A nanobody against a ParB/Sulfiredoxin domain protein

The target was a ParB/Sulfiredoxin domain-containing protein from Microbacteriaceae, and the sequence used may represent just one domain of it. The binding site was a largely nonpolar helical surface bordered by loops.

Target sequence: MLWHPDPAAHDYDAAASYLALTIRAKDARRIADRLRAAKSTSFKAKDILRASALPLLPRDNPDVAKQLGRIAVGEPLSPCLIVRGDLAGGRPAQIADGYHRVCASNYIDEDADIPVRIVGL

Starting nanobody: QVQLVESGGGLVQAGDSLRLSCAASGLTFSTSNSGWFRQAPGREREFVASINRSGKTLYGTDSVKGRFAISRDNAKNTMYLQMNSLKPEDTAVYYCAAAIFYGPRSAKQYWGQGTQVTVSS

Predicted complex (target, then binder):
């Protein structure tokens, strides 16, 4: 699997739009700005799904299938954007951008390191 | 020059089998990621199956996985798609594709011209 070194500019806008469904738009924008400034790190696909309490979407999901096709022909994937969960508070991590890419990567190798940018709420 | 040439398409009845072949020149399948895509009229191109450098296979949907099998003959530098239990919904132009990696973040994609598969009910 090939990954771009950095998310595209529009990925941060997509993350802000996703977060704005559950928090105020001003706060969602602030988190997206902090993600843009965050250092890159990595986590395993299986650990991201488990920490996010999200299911592995099936191969039949059209967006997962599209990512599998991209991987097959060496098209680089964009790194994922994550909001850190709160274990003491029972809040799971949020995949603000890249859920289908995490699922597709898991089908390739559940131990695959996925490049991410991650910040707290 | 890299060339990928598909063959083996045609008109068949539902329930029949076909084997598609993709012969390559200018690249070696054993050192590339390669696969099959298909496009039906009015639809987006969709991922069917792939085989990586180590021979690991991947399929786009569960219905294809149970009926189609991708394989590679390294001695002939040829990739195959065995299609069993064909259905009218499998009617499409089938494309062979390959990716050559030129570095940690770059790959070049190559595509065949396609071969028509038509499945009548």
């Amino acid at each position: 699997m090939l990954w771009h070194p950095d998310p595209a500019a529009h990925d941060y806008d997509a993350a802000a739009s996703y977060l704005a469904l559950t928090i105020r738009a001003k706060d969602a924008r602030r988190i997206a700005d902090r993600l843009r400034a965050a250092k890159s790190t990595s986590f395993k696909a299986k650990d991201i799904l488990r920490a996010s309490a999200l299911p592995l979407l099936p191969r039949d999901n059209p967006d997962v299938a599209k990512q599998l096709g991209r991987i097959a022909v060496g098209e680089p994937l964009s790194p994922c954007l994550i909001v850190r969960g709160d274990l003491a508070g029972g809040r799971p991590a949020q995949i603000a951008d890249g859920y289908h890419r995490v699922c597709a990567s898991n089908y390739i190798d559940e131990d695959a390191d996925i490049p991410v940018r991650i910040v707290g709420l | 020059q890299v060339q990928l040439v598909e063959s083996g398409g045609g008109l068949v009845q539902a329930g029949d089998s076909l084997r598609l072949s993709c012969a390559a020149s200018g690249l070696t399948f054993s050192t590339s990621n390669s696969g099959w895509f298909r496009q039906a009229p009015g639809r987006e191109r969709e991922f069917v199956a792939s085989i990586n450098r180590s021979g690991k296979t991947l399929y786009g949907t569960d219905s294809v996985k149970g009926r189609f099998a991708i394989s590679r003959d390294n001695a002939k530098n040829t990739m195959y798609l065995q299609m069993n239990s064909l259905k009218p919904e499998d009617t499409a132009v089938y494309y062979c594709a390959a990716a050559i990696f030129y570095g940690p973040r770059s790959a070049k994609q190559y595509w065949g011209q396609g071969t028509q598969v038509t499945v009548s009910s």

Every structure and outcome here was computed by a structure predictor, and none was measured. Residues are numbered sequentially along each chain, without an antibody numbering scheme.

On the target, the site centered on a helical stretch carrying L68, G69, I71, A72 and V73, with Y107 and I108 on another helix and L2, R59, D60 and G74 in loops. The starting nanobody laid framework residues F37 and F47 against the central stretch, while its CDR2 reached I108 and its CDR3 lay over V73, G74 and L2. Each mutant of the nanobody was compared with the parent, meaning the best design up to that point.

The first mutant combined S50W in CDR2 with A99L in CDR3, and computed binding went down sharply. In the parent, S50 had grazed target A72, and A99 had rested against target V73. The mutant could not be placed reliably on the target, so it had no contacts to compare. Both substitutions added bulk near the same helix, which suggested crowding, though either could have been responsible.

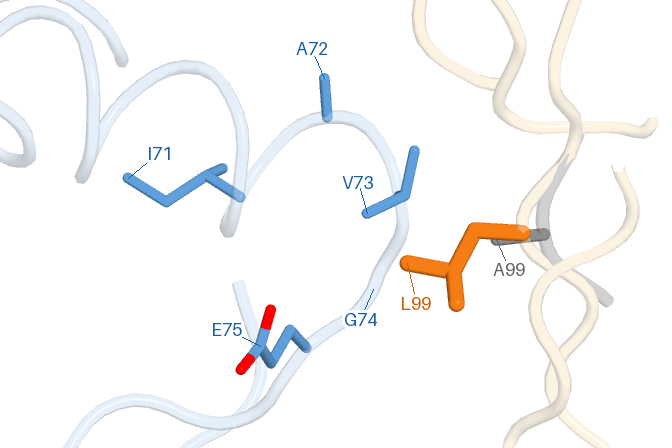
A99L near target A72, V73 and G74, with the mutant overlaid on the earlier design's pose, the old side chain in gray, the new one in orange and target residues in blue. Here and below, any dashes link polar atoms that lie close in one sampled model; only those that persist from model to model count as bonds in the text.

With F101Y and A107G, both in CDR3, computed binding also fell steeply. The binder's F101 had lain against target L2 and G74, and its A107 against G74. Again, no dependable complex emerged. Tyrosine may have brought a hydroxyl into a nonpolar contact, while glycine removed a methyl group and may have loosened the loop.

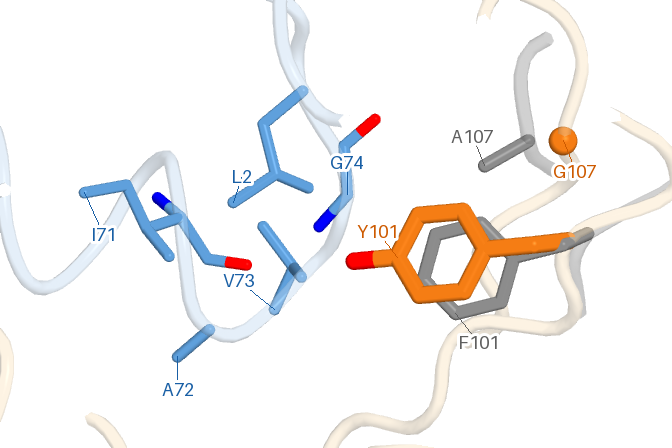
F101Y and A107G beside target L2, V73 and G74.

Pairing F101V with P104L sent computed binding down. The binder's P104 had only brushed target L2, whereas F101 had made solid contact with it. The mutant's position on the target was uncertain, but valine might have been too short to cover the surface the ring had covered. Replacing proline could also have changed the loop's shape.

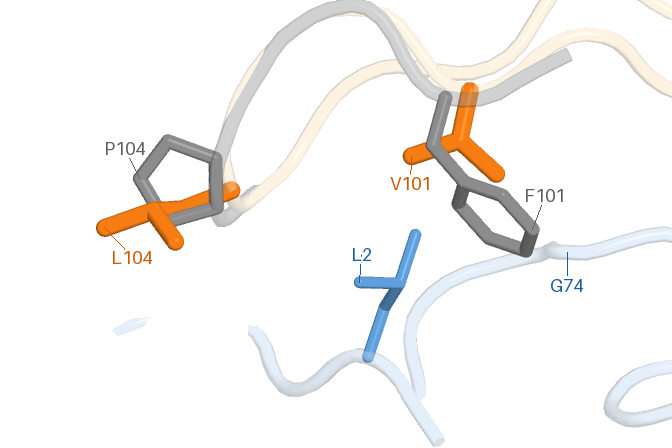
F101V and P104L with target L2 and G74.

Next came K56L and L58A in CDR2, and computed binding dropped a long way. The binder's K56 had hydrogen-bonded to the backbone of target I108, and L58 had nestled against target L68 and I108. No trustworthy arrangement was found for the mutant. A leucine side chain cannot donate that hydrogen bond and alanine offers little nonpolar surface, so this edge of the interface may have lost two supports at once.

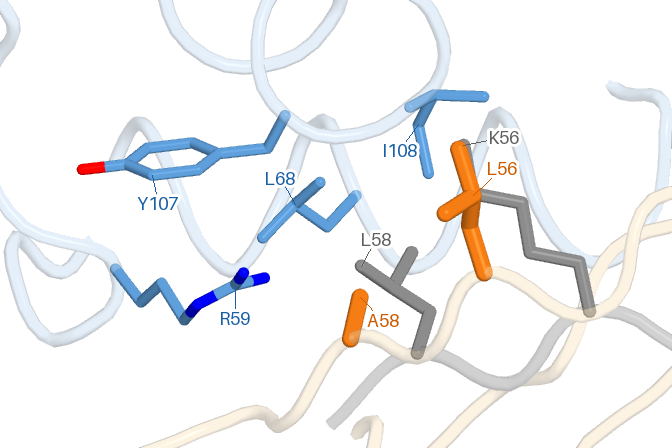
K56L and L58A near target L68, Y107 and I108.

The CDR3 substitutions P104T and S106R raised computed binding. Both positions just skimmed target L2, before and after. Elsewhere, binder F47 lost contact with target A72, and binder R105 with target P5, so the contacts did not explain the gain. This mutant became the parent.

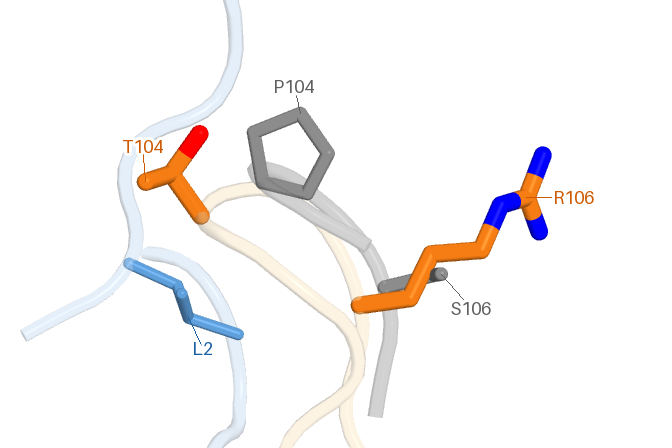
P104T and S106R next to target L2.

When L58V and R105K were added, computed binding went up. In the parent, binder L58 had by now been touching only target I108, but the shorter valine met both L68 and I108. Binder F47 regained target A72, although binder Q109 lost a hydrogen bond to the backbone of target V73. Lysine at 105 grazed target L2 just as arginine had. Valine may have let CDR2 settle more snugly, but its effect was not isolated. Both substitutions were kept.

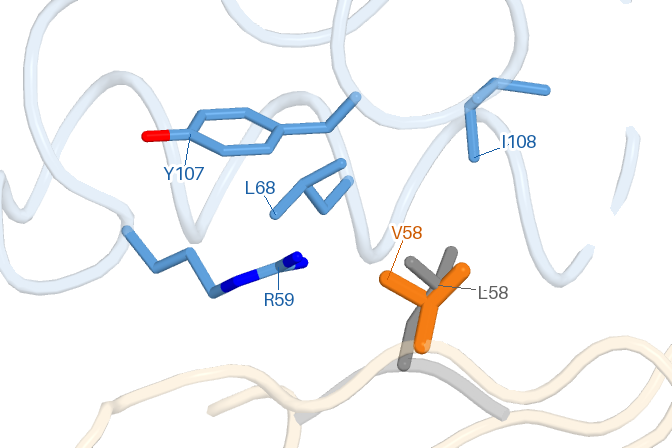
L58V among target R59, L68, Y107 and I108.

N33R in CDR1, together with A107H in CDR3, brought a large fall in computed binding. The binder's N33 had lightly touched target I71 and A72, and its A107 had sat against target G74. The mutant yielded no convincing complex. Glycine lets a partner approach its backbone closely, so histidine may have been too large there, and arginine may have been hard to fit beside the nonpolar helix.

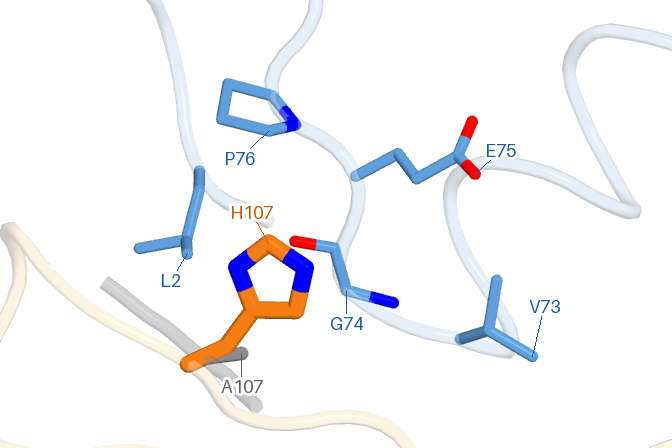
A107H near target V73, G74 and E75.

Computed binding for the mutant carrying S32A and I100V went up. Neither binder position made a consistent contact with the target, before or after, so any effect was presumably indirect, perhaps through the shape of CDR1 or CDR3. Both substitutions passed into the parent.

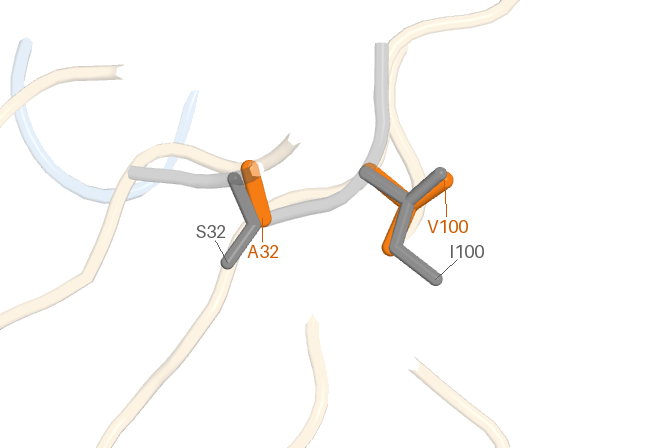
S32A and I100V, with no target residue near enough to be drawn.

The triple mutant S34G, S50L and Y102L increased computed binding. Where serine at 50 had scarcely reached target A72, leucine lay against both A72 and I108, joining the two helices with one nonpolar side chain. Binder positions 34 and 102 stayed clear of the target.

The surrounding contacts shifted too. Binder N33 gained a hydrogen bond to the backbone of target I71, F37 reached target A72, and V58 reached target Y107. Meanwhile, binder K56 and D62 lost their hydrogen bonds to target I108 and D60, and F101 left target G74. Leucine filling a gap was the most direct explanation, though the other two substitutions may have contributed. All three were carried forward.

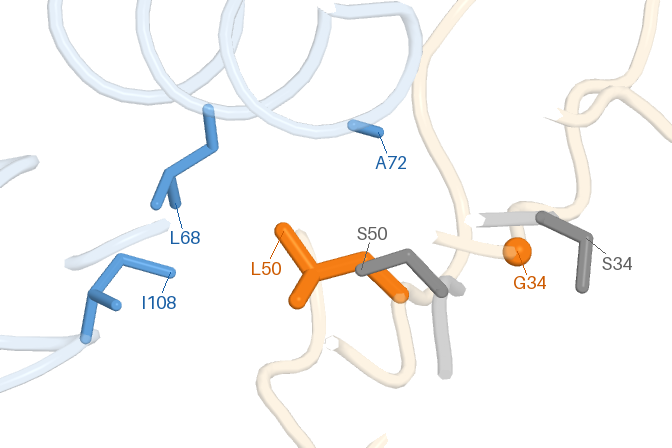
S50L and S34G with target L68, A72 and I108.

With N33L and Y59G, computed binding stayed about level. Leucine at 33 traded the hydrogen bond to target I71 for nonpolar contact with target A72. Binder position 59 still hydrogen-bonded to target R59 through its own backbone, which required no side chain. Binder K56 gained hydrogen bonds to the backbone of target Y107 and I108, while the backbone link between binder G60 and target D60 disappeared. Gains and losses may have balanced, and the parent was retained.

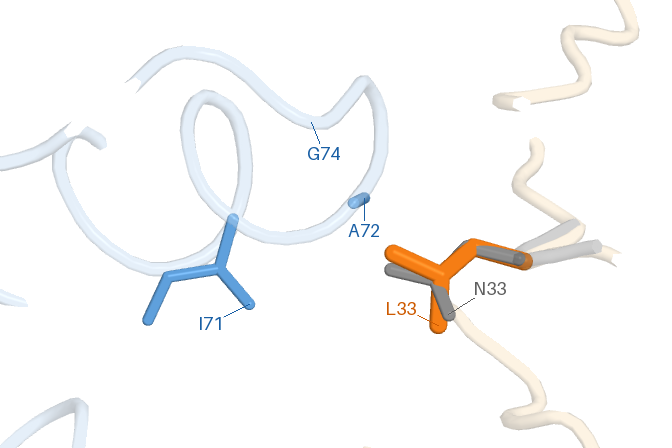
N33L beside target I71, A72 and G74.

Y59R and A99V drove computed binding far down. The new arginine kept the backbone hydrogen bond but pressed against the target's own R59, bringing two positive charges together. Valine at 99 still touched target V73, and binder Q109 regained its hydrogen bond there. However, binder N33 and G60 lost their hydrogen bonds, and F37 lost target G69. Charge repulsion was one plausible cause. Crowding was another, since both mutants that enlarged A99 had fared badly.

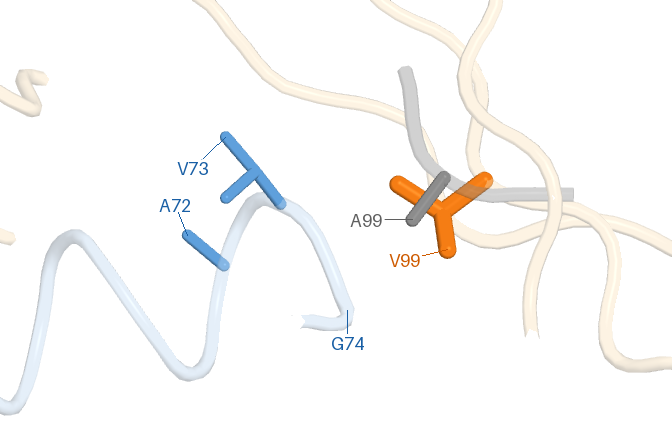
A99V near target A72, V73 and G74.

After N33H, F101L and T104A, computed binding was much lower. Histidine at 33 lost the hydrogen bond to target I71 and only brushed target M1, I71 and A72. Leucine at 101 still met target L2, and position 104 remained marginal. Binder K56 gained a hydrogen bond to target I108 as G60 lost its own to target D60. The N33L mutant had shed the same two bonds without harm, so a poor fit of histidine or the missing ring at 101 seemed likelier causes.

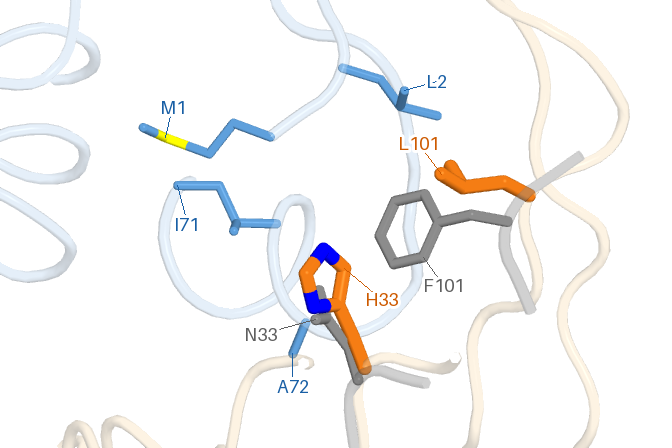
N33H and F101L with target M1, L2, I71 and A72.

The combination of L50I and K105V lowered computed binding. Isoleucine at 50 kept target A72 and I108 and added I71, while valine at 105 grazed target L2 and P76. These contacts did not account for the decline. Isoleucine's branch near the backbone may have fitted less comfortably, or CDR3 may have been better off with its lysine.

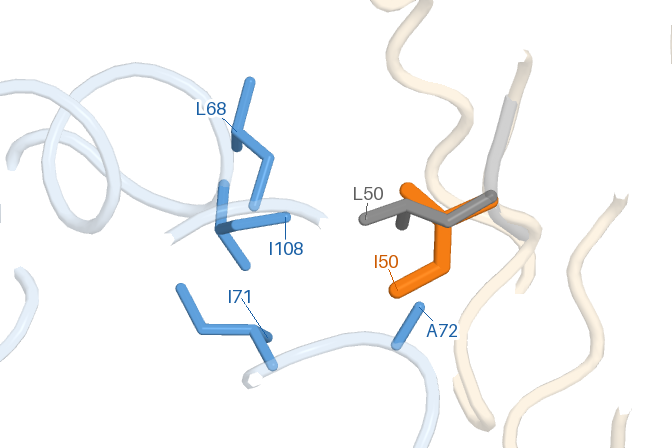
L50I among target L68, I71, A72 and I108.

V58W, paired with the framework substitution A97I, took computed binding down heavily. Tryptophan hydrogen-bonded to the backbone of target Y107 and still touched I108, but gave up L68. Isoleucine at 97 made firmer contact with target V73 than alanine had. Yet binder L50 lost target I108, and the hydrogen bonds from N33 and G60 vanished, suggesting that the added bulk had displaced the binder.

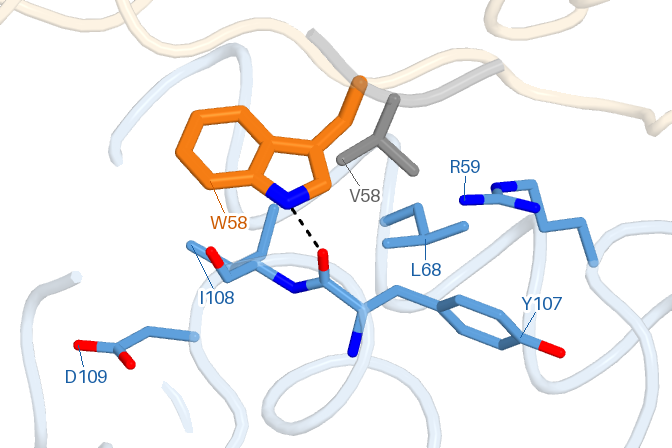
V58W near target L68, Y107 and I108.

For V58L with F101L, computed binding went down markedly. Leucine at 58 touched target R59, L68 and Y107 but missed I108, and leucine at 101 stayed on target L2. Binder K56 and Q109 gained hydrogen bonds to the target backbone, but N33 lost its bond, F37 lost target A72, and L50 lost target I108. Leucine at 58 had served in the starting design, so it may have been too large only once L50 shared that surface. F101L, present in both this and another steep decline, could equally have been the cause.

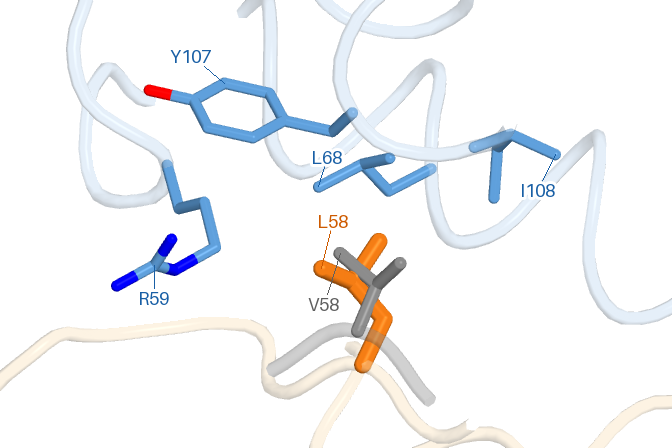
V58L among target R59, L68, Y107 and I108.

The best design overall was the parent established by S34G, S50L and Y102L, which also carried S32A, L58V, I100V, P104T, R105K and S106R. Its computed binding was far above that of the start, and its interface was predicted with confidence.

Final nanobody: QVQLVESGGGLVQAGDSLRLSCAASGLTFSTANGGWFRQAPGREREFVALINRSGKTVYGTDSVKGRFAISRDNAKNTMYLQMNSLKPEDTAVYYCAAAVFLGTKRAKQYWGQGTQVTVSS

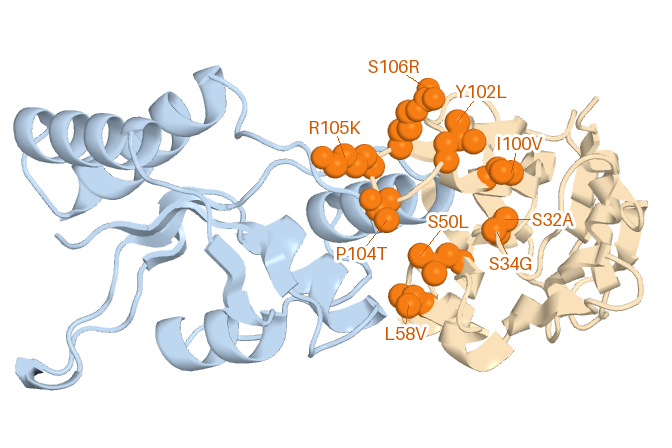
The whole final complex, with the target in pale blue, the binder in pale orange and side chains that differ from the start as orange spheres.

For this target, the predictions favored a close-fitting nonpolar surface. Binder F37 and F47 covered target G69 and A72, with F37 and W111 on V73, though these framework residues were never varied. Leucine at 50 and valine at 58 together covered target L68, A72, Y107 and I108, with K56 also against I108. In CDR3, the favored residues were alanine at 99 against target V73, alanine at 107 against G74, and phenylalanine at 101 against L2. Every mutant that changed one of those three fared worse, although always with other substitutions present.

Polar contacts lay around the rim, where binder N33 bonded to the backbone of target I71, the backbones of Y59 and G60 met target R59 and D60, D62 formed a salt bridge with R59, and Q109 bonded to E75. Several of these contacts came and went, and appeared less decisive than the fit. The predictions argued against tryptophan at binder positions 50 or 58, extra bulk facing target V73 and G74, giving up the phenylalanine at 101, and adding positive charge beside target R59.